The target is bacterial phosphinothricin acetyltransferase.

Target sequence: MIRIMRAADWSEVSAIYQEGIDTGTASFRTPDISWENWDSSHLKACRFVACKSKEIIGWSALLPVSANYDTGRVGEIEVYVKHGYKGQGIGSLLLDALVKESENKGIWMLQAGIFLQNSAILKIHEKAGFRVVGYREKIGKSKGVWQDNLLMERRNKLIA

Starting nanobody, numbered sequentially along the chain: QVQLVESGGGLVQPGGSLRLSCAASGFTFSDYPMTWVRQAPGKGPEWIAVIVDDLGLYRTDSTKGRFTISRDNAKNTLYLQMTSLKPEDTALYYCAKHDKETGRPDYRGPGTQVTVSS

All structures here are predicted, and every change in binding is a computational model's judgment rather than a measurement.

What does H98F+T102K, a pair of substitutions in the binder's CDR3, do to the starting design?

It is predicted to be harmful, so the starting design remains the incumbent, the best design so far. H98 rests against target L116 and Y135, whereas phenylalanine keeps L116 and trades Y135 for Q117. T102 lies against target V145 and forms a backbone hydrogen bond with target D148, but lysine only grazes that region. Binder E101 also loses its hydrogen bond to target Q117. Either substitution could be responsible.

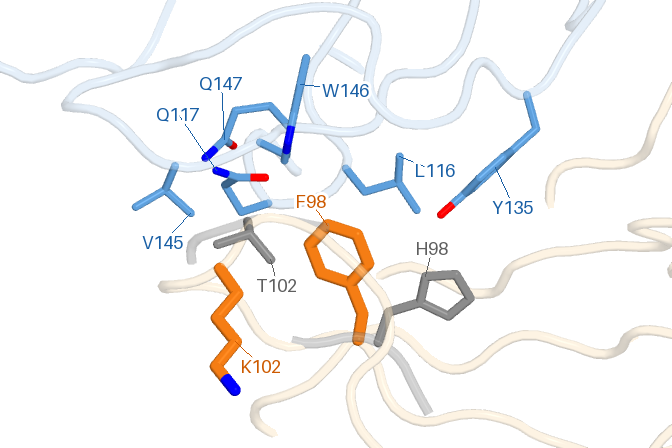
H98F+T102K is shown near target L116, Q117, Y135 and V145, with old side chains gray, new ones orange and target residues blue. In every panel, a dashed line is a polar contact in that particular model; only those that persist from model to model count as bonds in the text.

What happens with Y58I+T102K, which pairs the same lysine with a substitution in CDR2?

The pair is predicted to be harmless but no better, and the incumbent stays. Binder position 58 only brushes target V132, as tyrosine or as isoleucine. K102 keeps the contact with target V145, though the backbone bond to D148 is gone. Lysine at 102 can evidently be tolerated, at least in this combination.

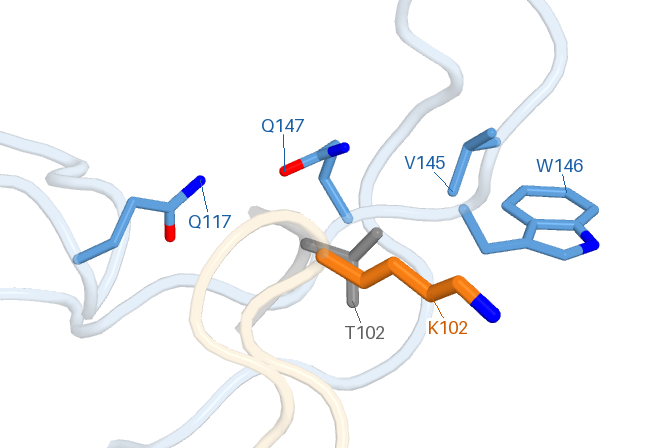
T102K is shown beside target Q117, V145, W146 and Q147.

How does the CDR3 substitution R104F fare?

The modelled interface deteriorates sharply. In the incumbent, R104 lies against target K138, W146 and D148, forming a salt bridge with D148 despite the nearby positive charge of K138. With phenylalanine, the model cannot place the binder reliably. A rigid, uncharged ring may be a poor substitute for arginine's polar contacts in this version of the loop.

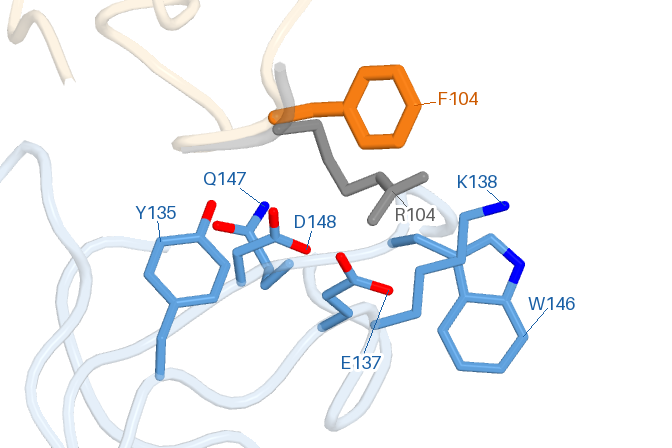
R104F appears with target K138, W146 and D148.

What comes of Y58I+P105K, with one substitution in CDR2 and one in CDR3?

By the model, this variant is less likely to bind. P105 only skims target Y135 and D148, while lysine forms a salt bridge with target E137. However, the binder shifts. It picks up some contacts, but its W47 leaves target V132, its L55 leaves target K123, and its D53 loses a hydrogen bond to target S119. A new charge pair may not repay what a rearrangement costs elsewhere.

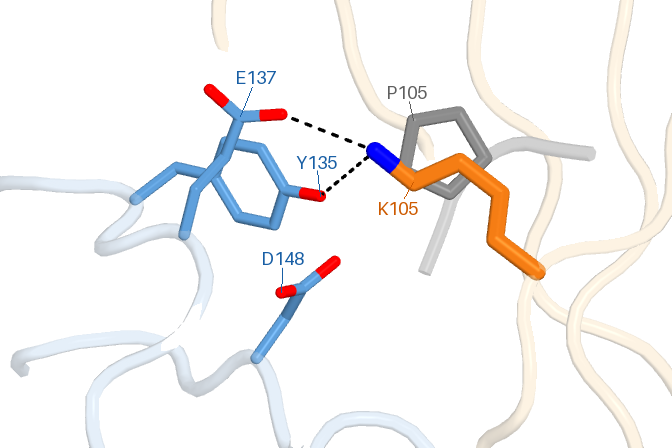
P105K is drawn with target Y135, E137 and D148.

Does K100S, in CDR3, make a difference?

The modelled interface is essentially unchanged, and the incumbent keeps its lysine. Both side chains make only glancing contact with target Q117, which suggests that neither length nor charge matters much at this peripheral position.

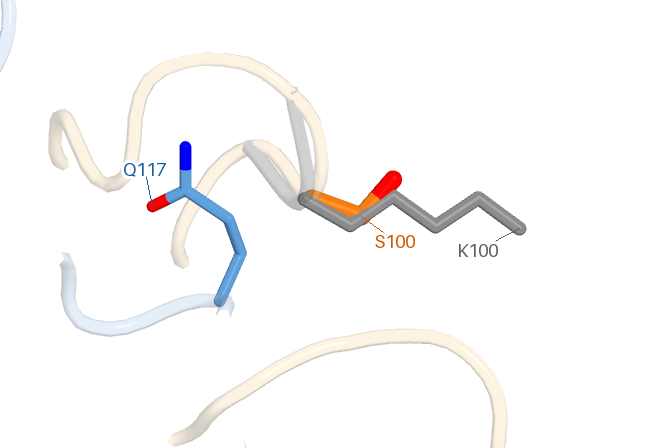
K100S is shown next to target Q117.

What is the effect of T102K+P105F, both in CDR3?

The combination is predicted to be very harmful. No dependable binding arrangement emerges, so there are no new contacts to compare with those of T102 on target V145 and D148. Since T102K is tolerated alongside Y58I, suspicion falls on the bulky ring replacing proline, or on the combination, but this trial cannot separate them.

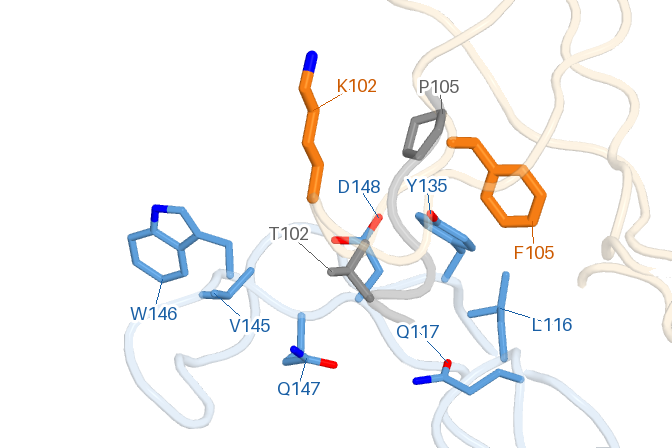
T102K+P105F is laid onto the incumbent's pose, near target Y135, V145 and D148.

How does the design respond to T102R+R104G in the same loop?

It becomes far less likely to bind, by the model. The substitutions put a long, charged side chain where threonine meets target V145, and remove the one that pairs with target D148. Glycine may also loosen the loop. The binder's placement becomes uncertain, and neither substitution can be singled out.

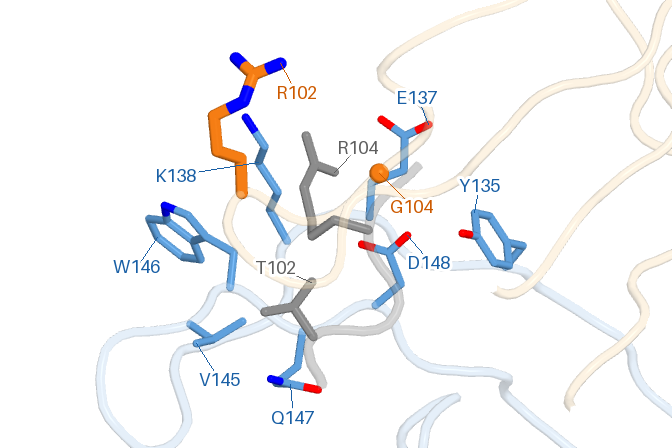
T102R+R104G appears with target K138, V145, W146 and D148.

What about D54G+R104L, in CDR2 and CDR3?

The modelled interface deteriorates. D54 has only a faint contact with target K123, and glycine has no consistent partner. L104 settles against target W146, Q147 and D148 but cannot form a salt bridge, and binder T102 loses its backbone bond to D148. A looser hold around D148 is a plausible cause, although D54G may contribute.

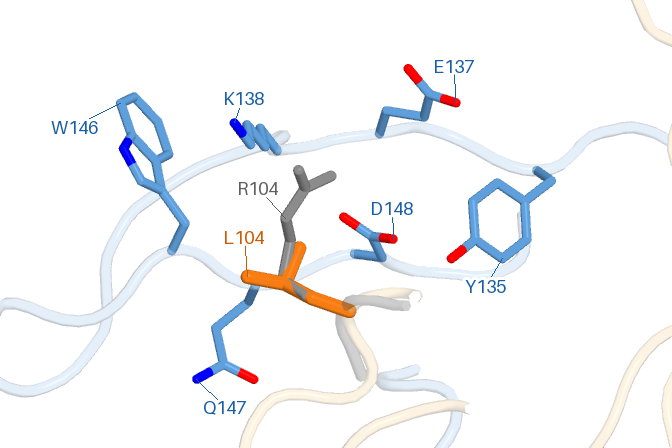
R104L is shown against target W146, Q147 and D148.

Where does L57W+T102Q, again spanning CDR2 and CDR3, lead?

The prediction is that it is severely harmful. In the incumbent, L57 fits against target L122, E126 and V132, and T102 pairs its backbone with target D148. The variant has no trustworthy predicted placement. Tryptophan may be too bulky for the leucine's site, though its effect cannot be separated here from that of glutamine.

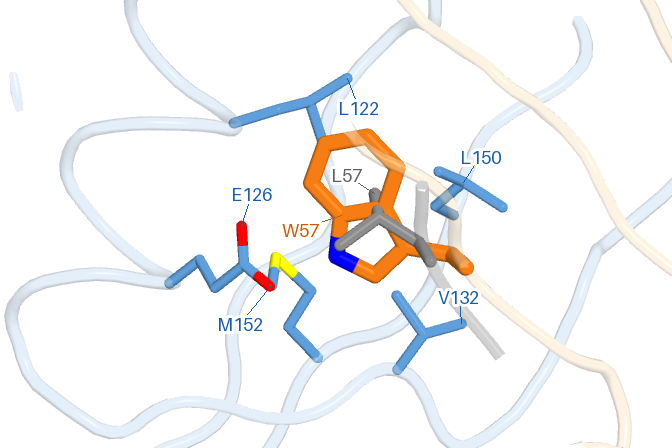
L57W is drawn among target L122, E126, V132, L150 and M152.

What does L57D do at that CDR2 position?

By the model, binding becomes much less likely, and the binder finds no convincing position on the target. Aspartate would bring a negative charge up to the hydrophobic target residues L122 and V132, and close to the acidic E126. Lost nonpolar packing and charge repulsion are both reasonable explanations.

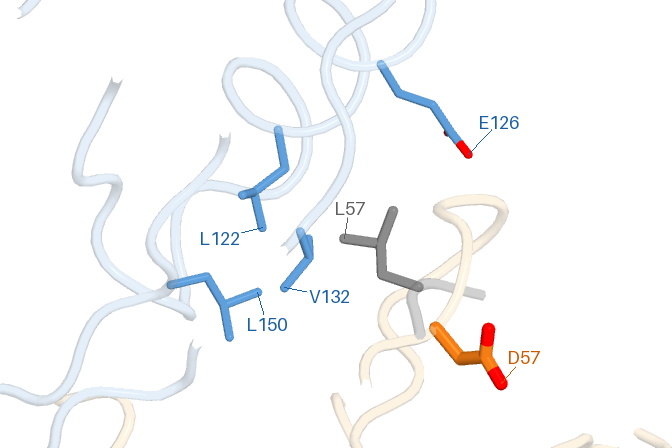
L57D appears with target L122, E126, V132 and L150.

How does R104K, which exchanges one basic CDR3 residue for another, turn out?

It is predicted to be strongly harmful, and the starting design is still the incumbent. The model no longer settles on a bound arrangement, so positive charge alone does not reproduce what arginine does here. One possibility is that lysine retains the repulsion from target K138 while fitting less well against target W146 and D148.

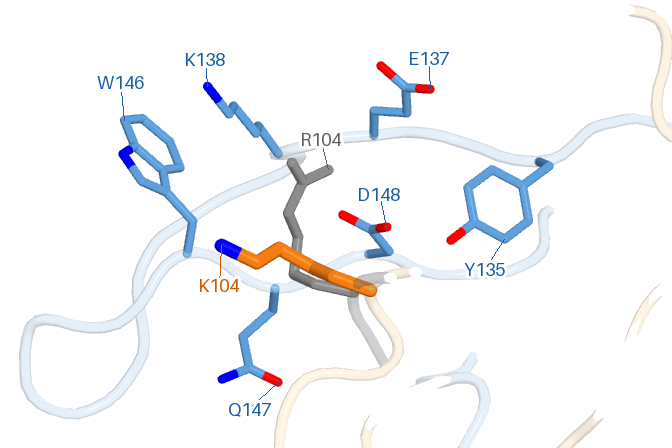
R104K is shown near target K138, W146 and D148.

What follows from P105M, one position further along CDR3?

The modelled interface improves, and this variant becomes the incumbent. Where proline scarcely reaches target Y135, methionine packs against it. Binder P33 also gains contact with target L116, and binder W47 with target L150, although R104 loses its salt bridge to target D148. A flexible, nonpolar side chain probably suits the tyrosine ring, and the added packing appears to outweigh the lost charge pair.

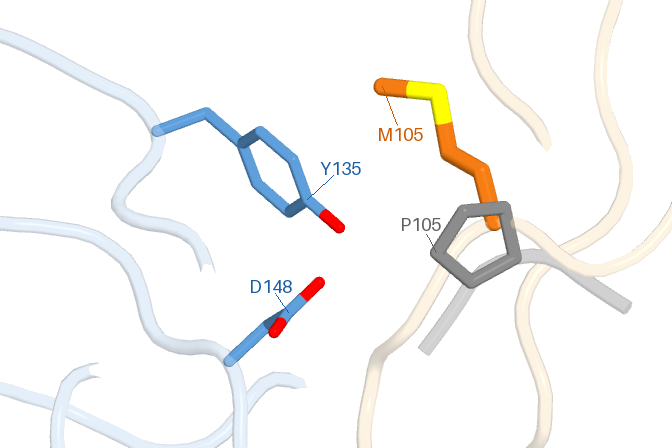
P105M is drawn beside target Y135 and D148.

With M105 in place, what does the CDR3 charge reversal E101R do?

It is predicted to be harmless, with no real gain, and is not carried forward. Either residue hydrogen-bonds to target Q117 through the backbone, which may explain why the side chain's charge matters so little. The salt bridge between binder R104 and target D148 returns without evident benefit.

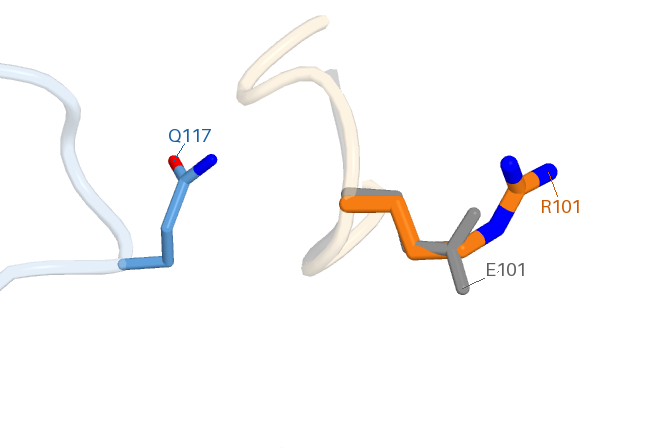
E101R appears next to target Q117.

How does H98M, also in CDR3, compare with the incumbent?

It is far less likely to bind, by the model. Methionine touches the same target residues as histidine, L116 and Y135. Binder P33 loses its contact with target L116, while binder R104 regains its salt bridge to target D148. These small changes do not explain so large a drop, though histidine's compact, polar ring may provide a particular fit.

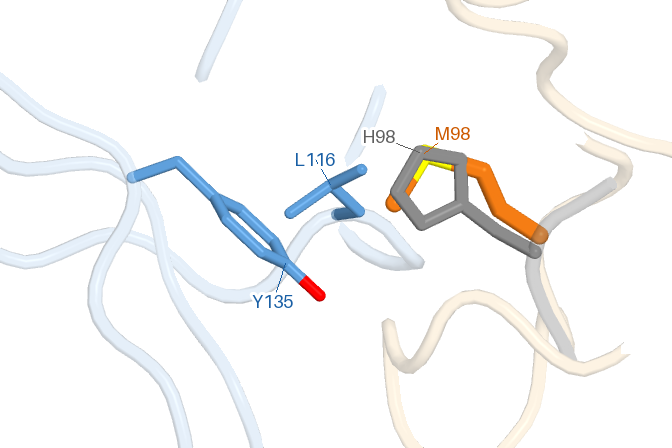
H98M is shown with target L116 and Y135.

What is the result of Y58M+R104A, in CDR2 and CDR3?

The pair is predicted to be helpful and joins P105M in a new incumbent. M58, like the tyrosine, hardly meets target V132. Before this trial, R104 touches target D148 without a salt bridge and sits near the like-charged target K138. Alanine removes that charge and only grazes target Y135 and D148. Binder W47 gains contact with target G134, and binder E101 a backbone hydrogen bond to target Q147. With M105 present, arginine may cost more than it contributes, but neither substitution is tested alone, so the credit belongs to the pair.

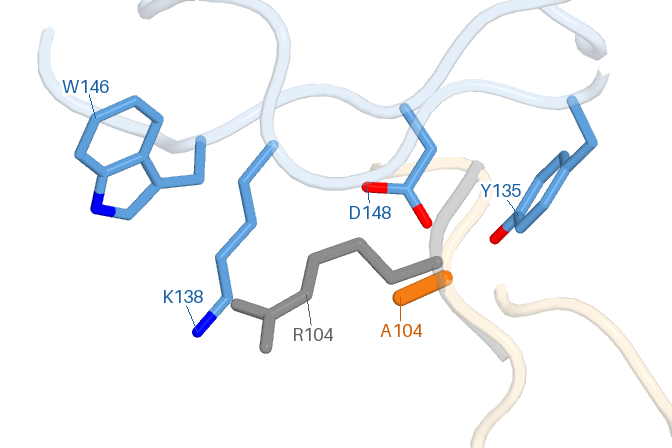
R104A is drawn near target Y135, K138, W146 and D148.

Does trimming a methyl group from CDR3 with T102S matter?

The modelled interface holds steady, and the incumbent retains threonine. Serine makes the same backbone-to-backbone hydrogen bond with target D148, so the methyl group seems to add little in this design.

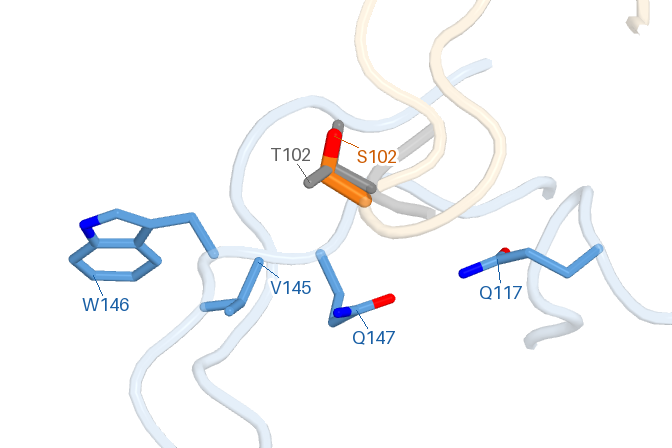
T102S appears with target Q117, V145, W146 and Q147.

What do the neighboring CDR2 substitutions D54M+L55F bring?

Together they are predicted to be harmful. Position 54 has no stable target partner before or after, and F55 meets target L122, K123 and E126 just as leucine does. Binder V52 gains contact with target L116, while binder W47 loses target G134. The contacts offer no clear cause, but larger hydrophobic side chains bring no advantage here.

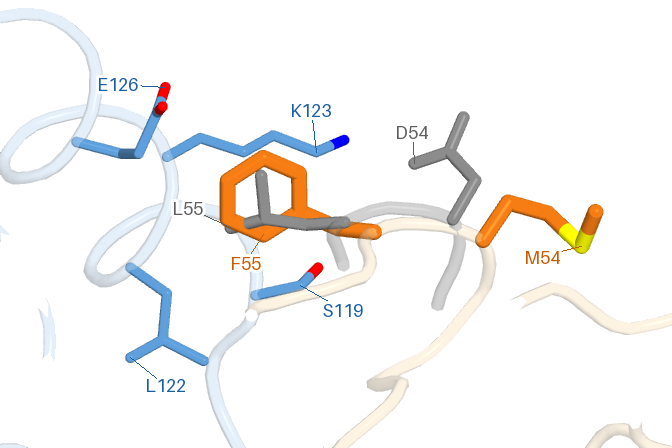
D54M+L55F is shown alongside target S119, L122, K123 and E126.

How does L57W behave on its own in CDR2?

The modelled interface deteriorates badly, and the incumbent stands. Tryptophan keeps leucine's contacts with target L122, E126 and V132, reaches target M152 and adds a hydrogen bond to E126. Around it, however, binder W47 loses target L150, binder L55 loses target E126, and binder R59 loses target V133. The large ring seems to gain its own contacts at its neighbors' expense.

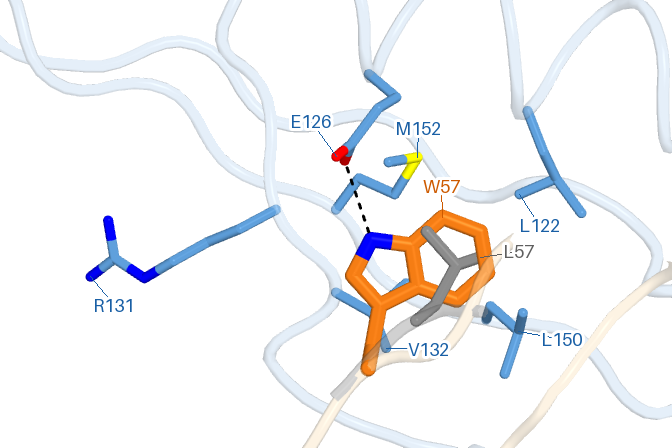
L57W is drawn with target L122, E126, V132, L150 and M152.

Which design comes out best overall?

It is the one carrying Y58M+R104A+P105M. By the model, it is far more likely to bind than the starting design, and its interface is predicted with confidence.

Final sequence: QVQLVESGGGLVQPGGSLRLSCAASGFTFSDYPMTWVRQAPGKGPEWIAVIVDDLGLMRTDSTKGRFTISRDNAKNTLYLQMTSLKPEDTALYYCAKHDKETGAMDYRGPGTQVTVSS

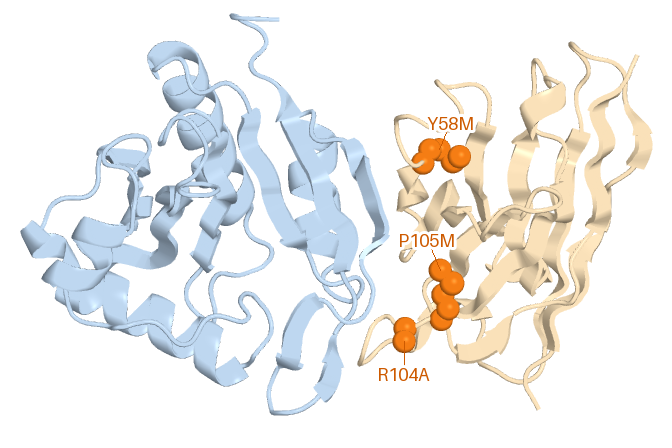
The whole final complex is shown with the target pale blue, the binder pale orange and the side chains of Y58M+R104A+P105M as orange spheres.

What does this target want from a binder?

The predictions favor close nonpolar packing supported by backbone hydrogen bonds. In CDR2, V52, L55 and L57 cover the target's helical surface around L122, while D53 hydrogen-bonds to target S119. Leucine is the preferred residue among those tried at 57, where both an acid and a bulky aromatic are strongly disfavored. In the framework, W47 spans target V132, G134, Y135 and L150, and T60 pairs its backbone with target V132, although neither position is varied.

In CDR3, the predictions favor histidine at 98, against target L116 and Y135, and a flexible, nonpolar methionine at 105, also against Y135. Binder residues 101 to 103 make backbone hydrogen bonds with target Q147, D148 and Y135, and there is some side-chain freedom at 100, 101 and 102. Position 104 appears to depend on context: every variant replacing its arginine in the starting design fares worse, yet alanine is favored in the company of M58 and M105.

The predictions argue against crowding the helical patch, treating similar residues such as arginine and lysine as interchangeable, and accepting a new salt bridge or hydrogen bond at the cost of the surrounding packing.